# Reshaping a nanobody against a Halarcobacter protein

The starting design was a 125-residue nanobody that found no reliable position on its target, a regulator of ribonuclease activity B domain-containing protein from Halarcobacter (possibly a single domain of it).

Target sequence: MEKNIKKFFNETAKENNLNLNNKLSWGFYFSHKQSDNLQEAKNLLDPNRYSSSEIIFENKTYYLCVEEISVHNVDSLYNRCKEFQTLAEKLHINSFDGFDVEEIAVS

Starting nanobody: DVQLVESGGGSVQAGGSLRLSCAASGKTSRIYLMGWFRQAPGKEREGVAAGQKLSGDTYYADSVKGRFTVSLDNAENTVYLQMNSLKPEDTALYYCAAGVPVGFRFNKPFLYKYWGQGTQVTVSS

Backbone model:
């Protein structure tokens, strides 16, 4: 996990011309066979920190998709991913599947 | 955006080999995961193999371990799937997929933002 996050910030953000000083849309994903455990996680999310959270059903599996609009660096993103991994373990969620990032659209 | 173009599909007898390739074009520097899914008629799409651009790690479904090899060419943004010892059960439409997430699993379709049109692999007995 940490090695991949470091490579992301050192190589991929630079290659994408991502401005890491800007707020970006960070997505975080969980998967589980049932929706109940994901709904419990969703209910625990701080609504002041996360701009959206949505449970979807695809291919007989439920996913919780969480969006955070913020600035991250290596340390803060690592800590966020560890928080979510711990949350998944506490709530017996099958998997925390990782993160992605996108630039926020500007009209 | 990102476009994925697959090639290399076809028909082969059991025990044979095929090599699939998939070239990514467009805003490819955000692609950290490239891989292959397959779907036979009436079945769910399943993950086959994937490579992680950042770590160089590779992942395989149990049903293909030892027979299939995935490789990434980061300079060309291309993923390959070498399929050896093919079986009739490998018959499927094979999709190239590319994802942004730095994840712990490779086999979840929703993690992949970009998808190819698919290339047919048919293995006859």
């Amino acid at each position: 996990m940490e090695k991949n996050i470091k490579k992301f910030f050192n190589e991929t953000a630079k290659e994408n011309n991502l401005n890491l000083n800007n707020k970006l849309s960070w997505g975080f994903y969980f998967s589980h066979k049932q929706s109940d455990n994901l709904q419990e996680a969703k209910n625990l999310l701080d609504p002041n920190r996360y701009s959206s959270s949505e449970i979807i059903f695809e291919n007989k599996t439920y996913y919780l998709c969480v969006e955070e609009i913020s600035v991250h660096n290596v340390d803060s993103l690592y800590n966020r991913c560890k928080e979510f991994q711990t949350l998944a373990e506490k709530l017996h969620i099958n998997s925390f599947d990782g993160f992605d990032v996108e630039e926020i659209a500007v009209s | 955006d990102v476009q994925l173009v697959e090639s290399g599909g076809g028909s082969v007898q059991a025990g044979g080999s095929l090599r699939l390739s998939c070239a990514a074009s467009g805003k490819t520097s955000r692609i950290y995961l490239m891989g292959w899914f397959r779907q036979a008629p009436g079945k769910e799409r399943e993950g086959v193999a994937a490579g992680q651009k950042l770590s160089g790690d590779t992942y395989y479904a149990d049903s293909v371990k030892g027979r299939f090899t995935v490789s990434l060419d980061n300079a060309e943004n291309t993923v390959y799937l070498q399929m050896n010892s093919l079986k009739p059960e490998d018959t499927a439409l094979y999709y190239c997929a590319a994802g942004v997430p730095v994840g712990f699993r490779f086999n979840k379709p929703f993690l992949y933002k970009y998808w190819g049109q698919g290339t047919q692999v048919t293995v006859s007995s």

All structures and outcomes here were predicted by computation, and none was measured. Residues are numbered sequentially along each chain, without an antibody numbering scheme. Every replacement was made in the nanobody, and each trial was built on and compared with the best design so far, called the reference.

## Trial 1: arginine in place of Ser29, tyrosine in place of Arg30, phenylalanine in place of Ser55

Without a settled pose, these CDR1 and CDR2 residues had no known partners. Predicted affinity fell, and the start remained the reference. The variant also lacked a reliable pose, leaving no contacts to explain the drop.

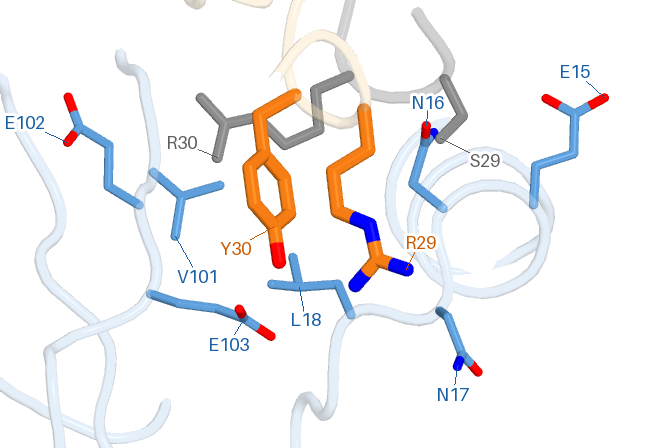
The replacements at nanobody positions 29 and 30 near target Glu15 to Leu18, with old side chains gray, new ones orange and target residues blue. These views use one predicted model apiece and draw its polar contacts as dashes; a bond that most other predictions lack is treated as absent in the text.

## Trial 2: tyrosine in place of Leu111

Leu111, in CDR3, likewise had no defined contacts. Predicted affinity rose sharply, and this became the reference. The nanobody now docked, with Tyr111 against target Tyr29, Tyr63 and Asp97 and hydrogen-bonded to the aspartate. Tyrosine probably suited this strand surface by offering both a ring for the aromatics and a donor for the acid.

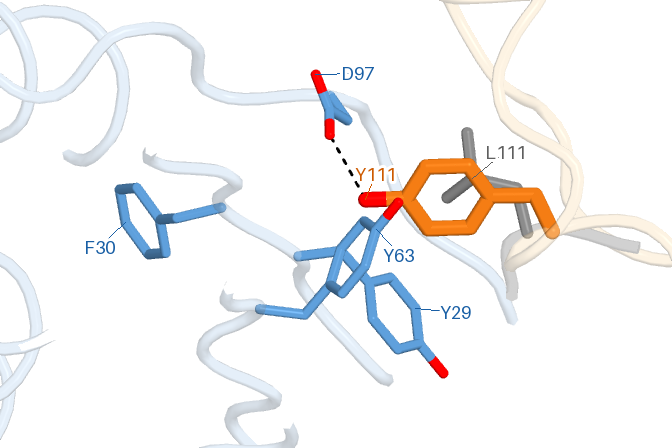
Tyrosine in place of Leu111, with target Tyr29, Tyr63 and Asp97.

## Trial 3: histidine in place of Arg30, tyrosine in place of Leu54, histidine in place of Tyr111

Arg30 lay against target Asn16 and Leu54 against Phe8, while Tyr111 held its new site. Predicted affinity fell steeply. His30 only grazed Asn16, Tyr54 shifted to hydrogen-bond with Glu15, and His111 kept the Asp97 bond but lost Tyr63. Poorer aromatic packing may have contributed, though no replacement was isolated.

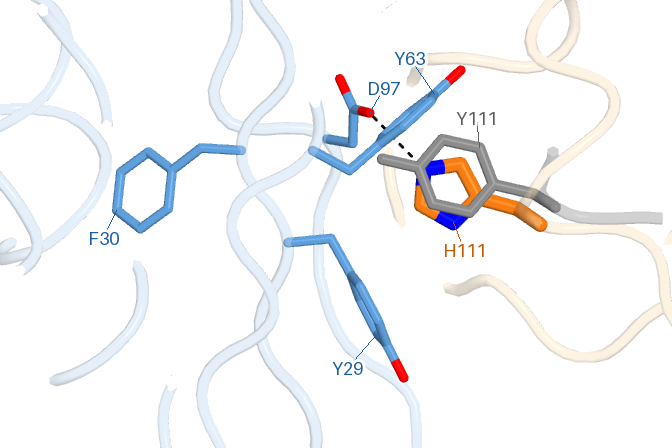
Histidine in place of Tyr111, with target Tyr29, Tyr63 and Asp97.

## Trial 4: isoleucine in place of Arg105

Arg105, in CDR3, formed a salt bridge with target Asp97 and a hydrogen bond with Ser95. Predicted affinity held level, so the reference stood. Ile105 hardly reached either residue, while nanobody Phe110 gained contact with target Tyr29. The salt bridge seemed dispensable, perhaps because water competes well for exposed charges.

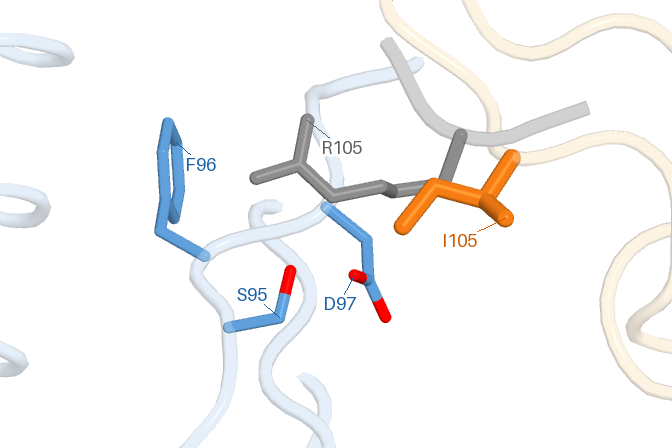
Isoleucine in place of Arg105, with target Ser95 and Asp97.

## Trial 5: isoleucine in place of Pro101

Pro101, also in CDR3, rested on target Asp100. The replacement was expected to enhance affinity and joined the reference. Ile101 settled onto target Tyr29, Gly98 and Phe99. A branched hydrophobic side chain plausibly covered this patch better, using the room above the glycine.

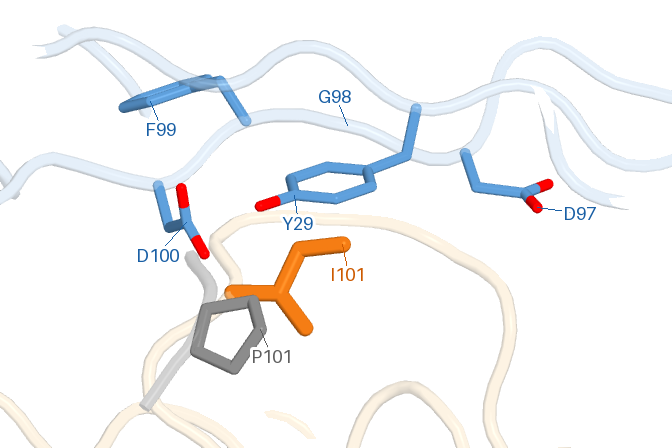
Isoleucine in place of Pro101, with target Tyr29 and Asp97 to Asp100.

## Trial 6: tyrosine in place of Arg30, histidine in place of Lys108

Arg30 now touched target Leu18, and Lys108 in CDR3 hydrogen-bonded to Thr61. The pair was expected to reduce affinity and was dropped. Tyr30 added contact with Asn16 and His108 bonded to Tyr63, while nanobody Phe110 lost target Cys65. These mixed changes offered no clear explanation.

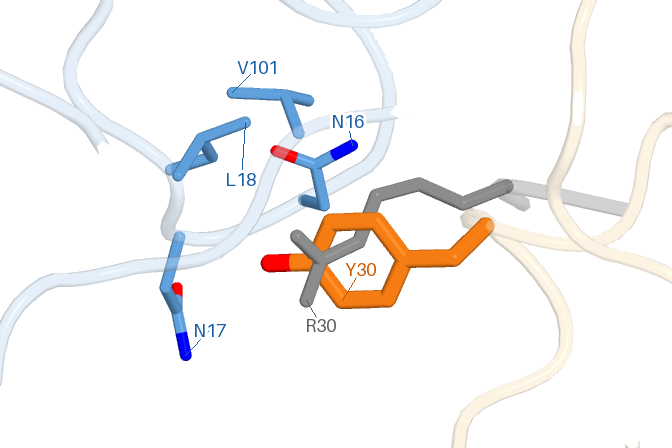
Tyrosine in place of Arg30, with target Asn16, Asn17 and Leu18.

## Trial 7: isoleucine in place of Lys108

Lys108's partner was still target Thr61. Predicted affinity stayed about the same, and lysine was retained. Ile108 leaned on target Tyr63 instead, apparently an even trade of hydrogen bonding for packing.

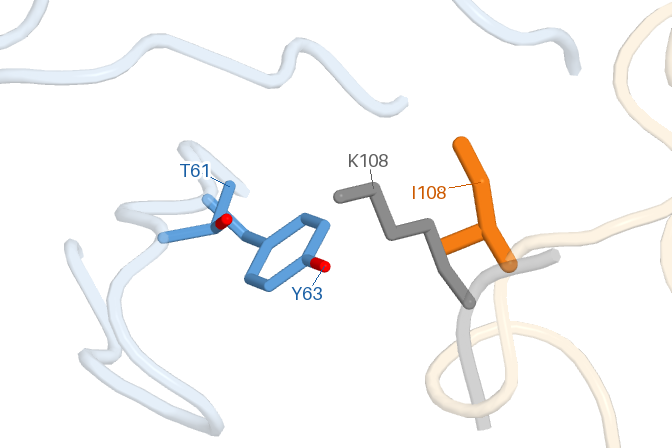
Isoleucine in place of Lys108, with target Thr61 and Tyr63.

## Trial 8: arginine in place of Ser29

Nanobody Ser29 hydrogen-bonded to Asn17 in a target loop. Predicted affinity barely moved, leaving the reference unchanged. Arg29 touched Asn17 without the bond, which suggested that the bond mattered little.

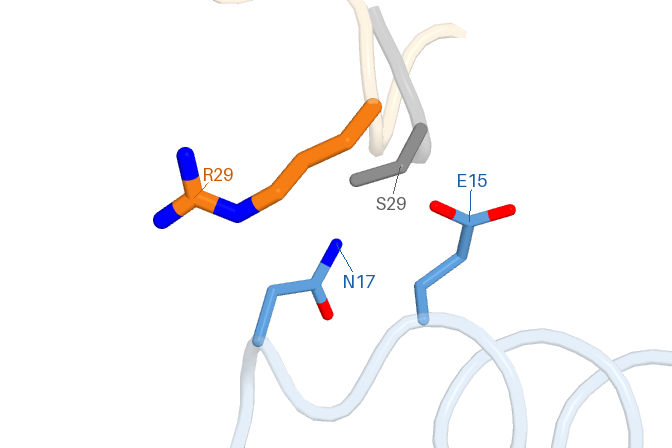
Arginine in place of Ser29, with target Glu15 and Asn17.

## Trial 9: serine in place of Lys27, threonine in place of Leu54, isoleucine in place of Phe110

Lys27 in CDR1 had no lasting partner. Leu54 lay along target helix residues Lys7, Phe8 and Glu11, with a backbone hydrogen bond to Lys7. Phe110 spanned target Tyr29, Ile56, Glu58, Tyr63 and Cys65.

Predicted affinity fell a long way. Ser27 stayed unengaged, Thr54 moved to Thr12, and Ile110 kept only Ile56 and Tyr63. Losing packing on both helix and strands was the likely cause, in unknown proportions.

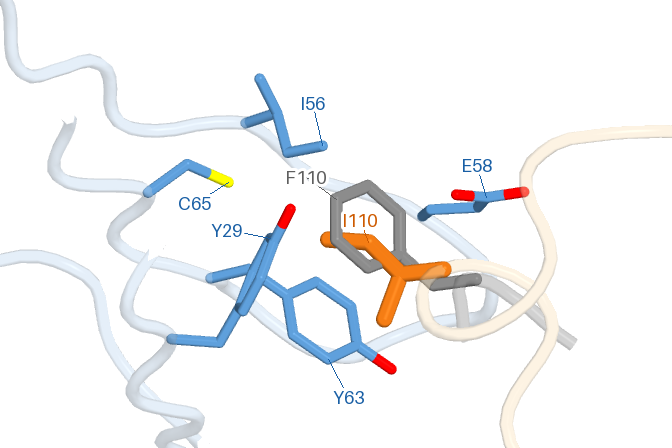
Isoleucine in place of Phe110, with target Tyr29, Ile56, Glu58, Tyr63 and Cys65.

## Trial 10: phenylalanine in place of Leu54, glycine in place of Ser55

Leu54 occupied its helix site, while Ser55 just brushed target Asn4. Predicted affinity fell, and neither replacement was kept. Gly55 skimmed Lys7, and Phe54 left the leucine's partners for Thr12. With tyrosine and threonine also displaced, leucine's shape may have mattered, though it was never replaced alone.

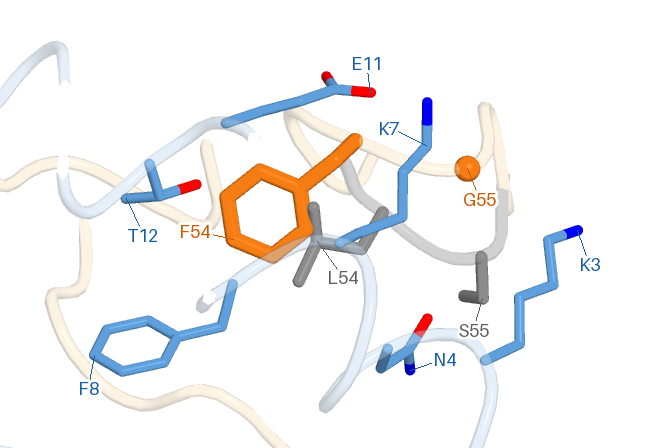
Phenylalanine in place of Leu54 and glycine in place of Ser55, with target Asn4, Lys7, Phe8, Glu11 and Thr12.

## Trial 11: lysine in place of Tyr111

Tyr111 contacted target Tyr29 and Tyr63 and bonded to Asp97. The replacement was expected to reduce affinity greatly. The nanobody no longer docked reliably. Lysine could in principle pair with the aspartate, but charge apparently could not substitute for the ring.

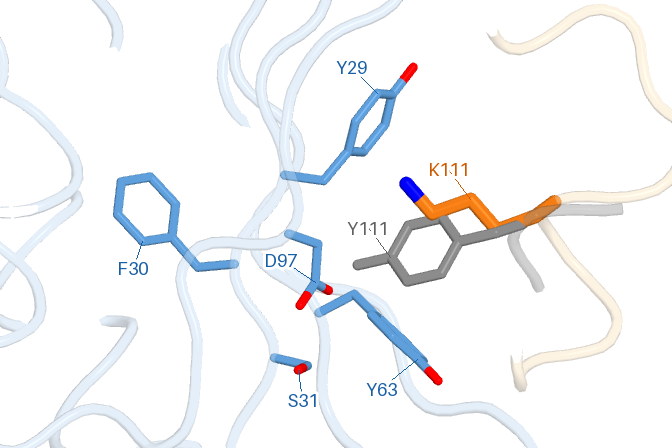
Lysine in place of Tyr111, with target Tyr29, Tyr63 and Asp97.

## Trial 12: threonine in place of Ser55, tyrosine in place of Ile101, histidine in place of Phe110

Ser55 grazed target Asn4, Ile101 covered Tyr29, Gly98 and Phe99, and Phe110 filled its broad strand site. Predicted affinity fell, so the reference stayed. Thr55 reached Lys3. Tyr101 bonded to the Asp97 backbone but left Tyr29 and Phe99, while His110 bonded to Glu58 but left Tyr29 and Cys65. The new hydrogen bonds probably failed to repay the lost packing.

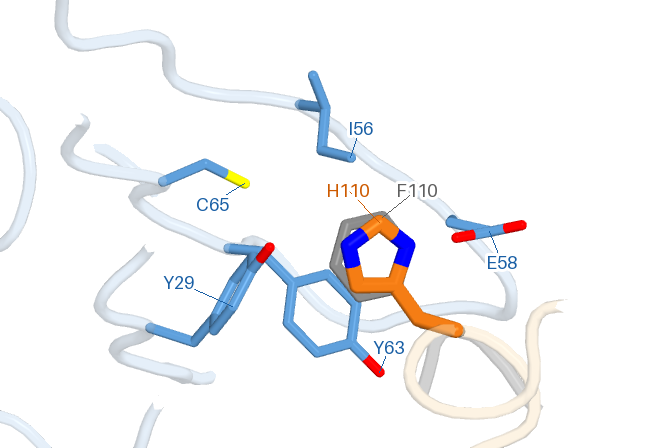
Histidine in place of Phe110, with target Tyr29, Ile56, Glu58, Tyr63 and Cys65.

## Trial 13: threonine in place of Val100, proline in place of Arg105

Val100 in CDR3 lightly touched target Phe99 and Asp100, and Arg105 still bound Ser95 and Asp97. Predicted affinity rose, making this the reference. Thr100 remained peripheral and Pro105 rested on Asp97, while nanobody Lys108 switched to a salt bridge with Asp97 and a hydrogen bond with Ser31. Proline may have stiffened the loop helpfully, but threonine could equally have contributed.

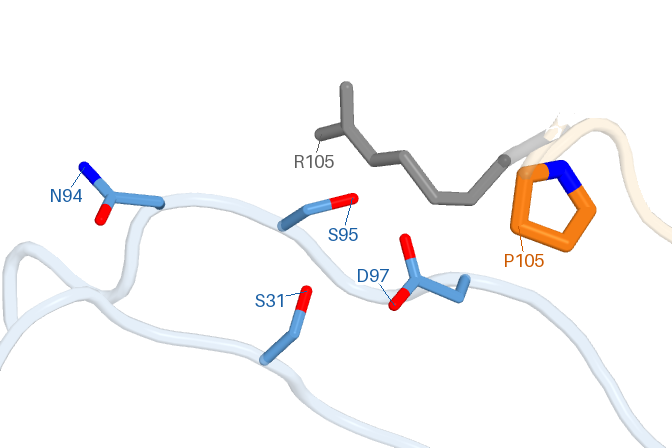
Proline in place of Arg105, with target Ser31, Ser95 and Asp97.

## Trial 14: alanine in place of Phe104

Phe104, in CDR3, made only slight contact with target Asp97. Predicted affinity was essentially unchanged, and the replacement was set aside. Ala104 formed a main-chain hydrogen bond with Asp97, while nanobody Lys108 lost its salt bridge. The ring seemed to add little.

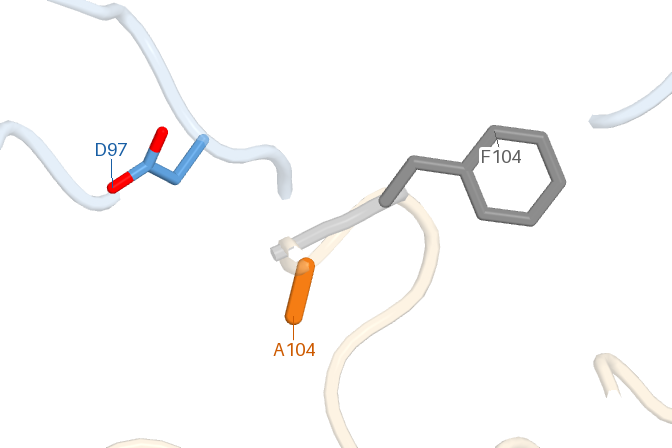
Alanine in place of Phe104, with target Asp97.

## Trial 15: lysine in place of Tyr32, valine in place of Ile101, alanine in place of Phe104

Tyr32 in CDR1 lay on target Phe8, Ile101 covered Tyr29 and Asp97 to Phe99, and Phe104 grazed Asp97. The combination was expected to enhance affinity and became the reference.

Lys32 kept Phe8, Val101 exchanged Asp97 for Asp100, and Ala104 scarcely met the target. Nanobody Thr100 gained a hydrogen bond to target Asp100, and Phe110 regained Cys65 while losing Tyr29. Smaller side chains may have let CDR3 reseat. Since alanine alone had been neutral, the gain probably involved lysine, valine or both.

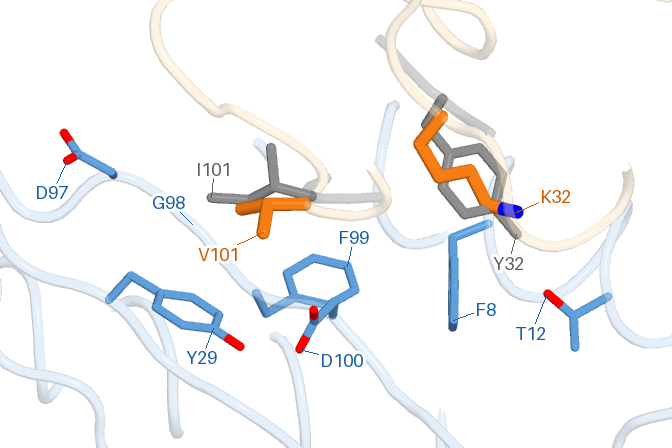
Valine in place of Ile101 and lysine in place of Tyr32, with target Phe8, Tyr29 and Asp97 to Asp100.

## Trial 16: lysine in place of Ser29

Nanobody Ser29 touched target Glu15 and hydrogen-bonded to Asn17. Predicted affinity showed no real change, so serine stayed. Lys29 kept only the Glu15 contact and formed no salt bridge. As with arginine, the position appeared tolerant.

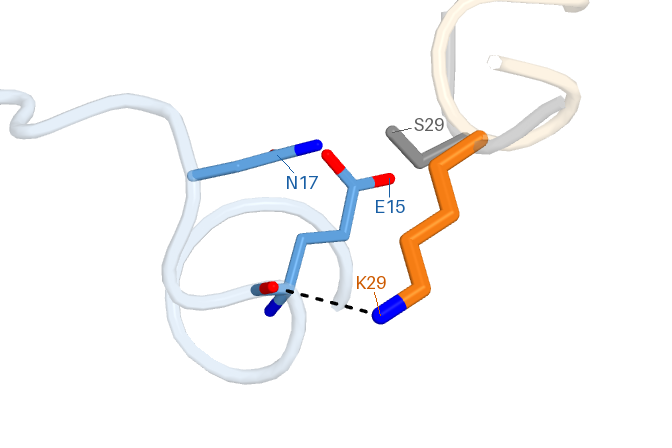
Lysine in place of Ser29, with target Glu15 and Asn17.

## The resulting design

The best design came from trial 15, with a confidently modelled interface and far higher predicted affinity than the start. Its changed residues were Lys32, Thr100, Val101, Ala104, Pro105 and Tyr111.

Final nanobody: DVQLVESGGGSVQAGGSLRLSCAASGKTSRIKLMGWFRQAPGKEREGVAAGQKLSGDTYYADSVKGRFTVSLDNAENTVYLQMNSLKPEDTALYYCAAGTVVGAPFNKPFYYKYWGQGTQVTVSS

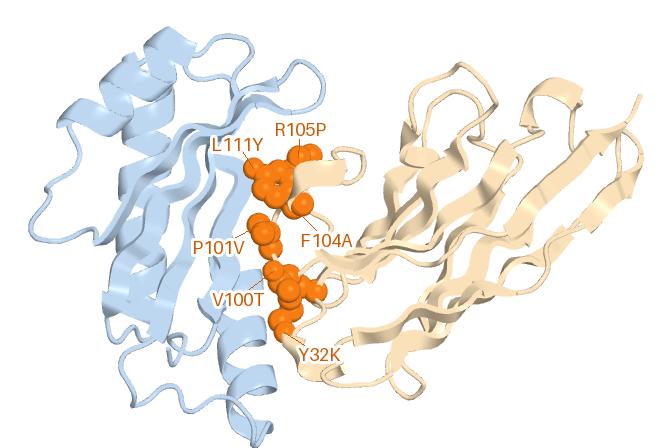
The final complex, target pale blue and nanobody pale orange, with side chains that differ from the start as orange spheres.

## What this target wants from a binder

The predictions favored a CDR3 laid across the target's strands, above all with tyrosine at 111 meeting target Tyr29, Tyr63 and Asp97. They also favored a branched hydrophobic residue at 101 over target Tyr29, Gly98 and Phe99. On evidence from combined replacements, they preferred phenylalanine at 110 and leucine at 54, the latter against the target helix.

Polar contacts completed the modelled interface: nanobody Val102 paired its backbone with target Phe99, Thr100 bonded to Asp100, and Lys113 formed salt bridges with Asp100 and Glu102. Nanobody positions 29, 104, 105 and 108 tolerated quite different side chains.

The predictions argued against lysine at 111 and, less directly, against trading hydrophobic packing for hydrogen bonds or replacing nanobody Arg30, which changed only in trials where predicted affinity fell.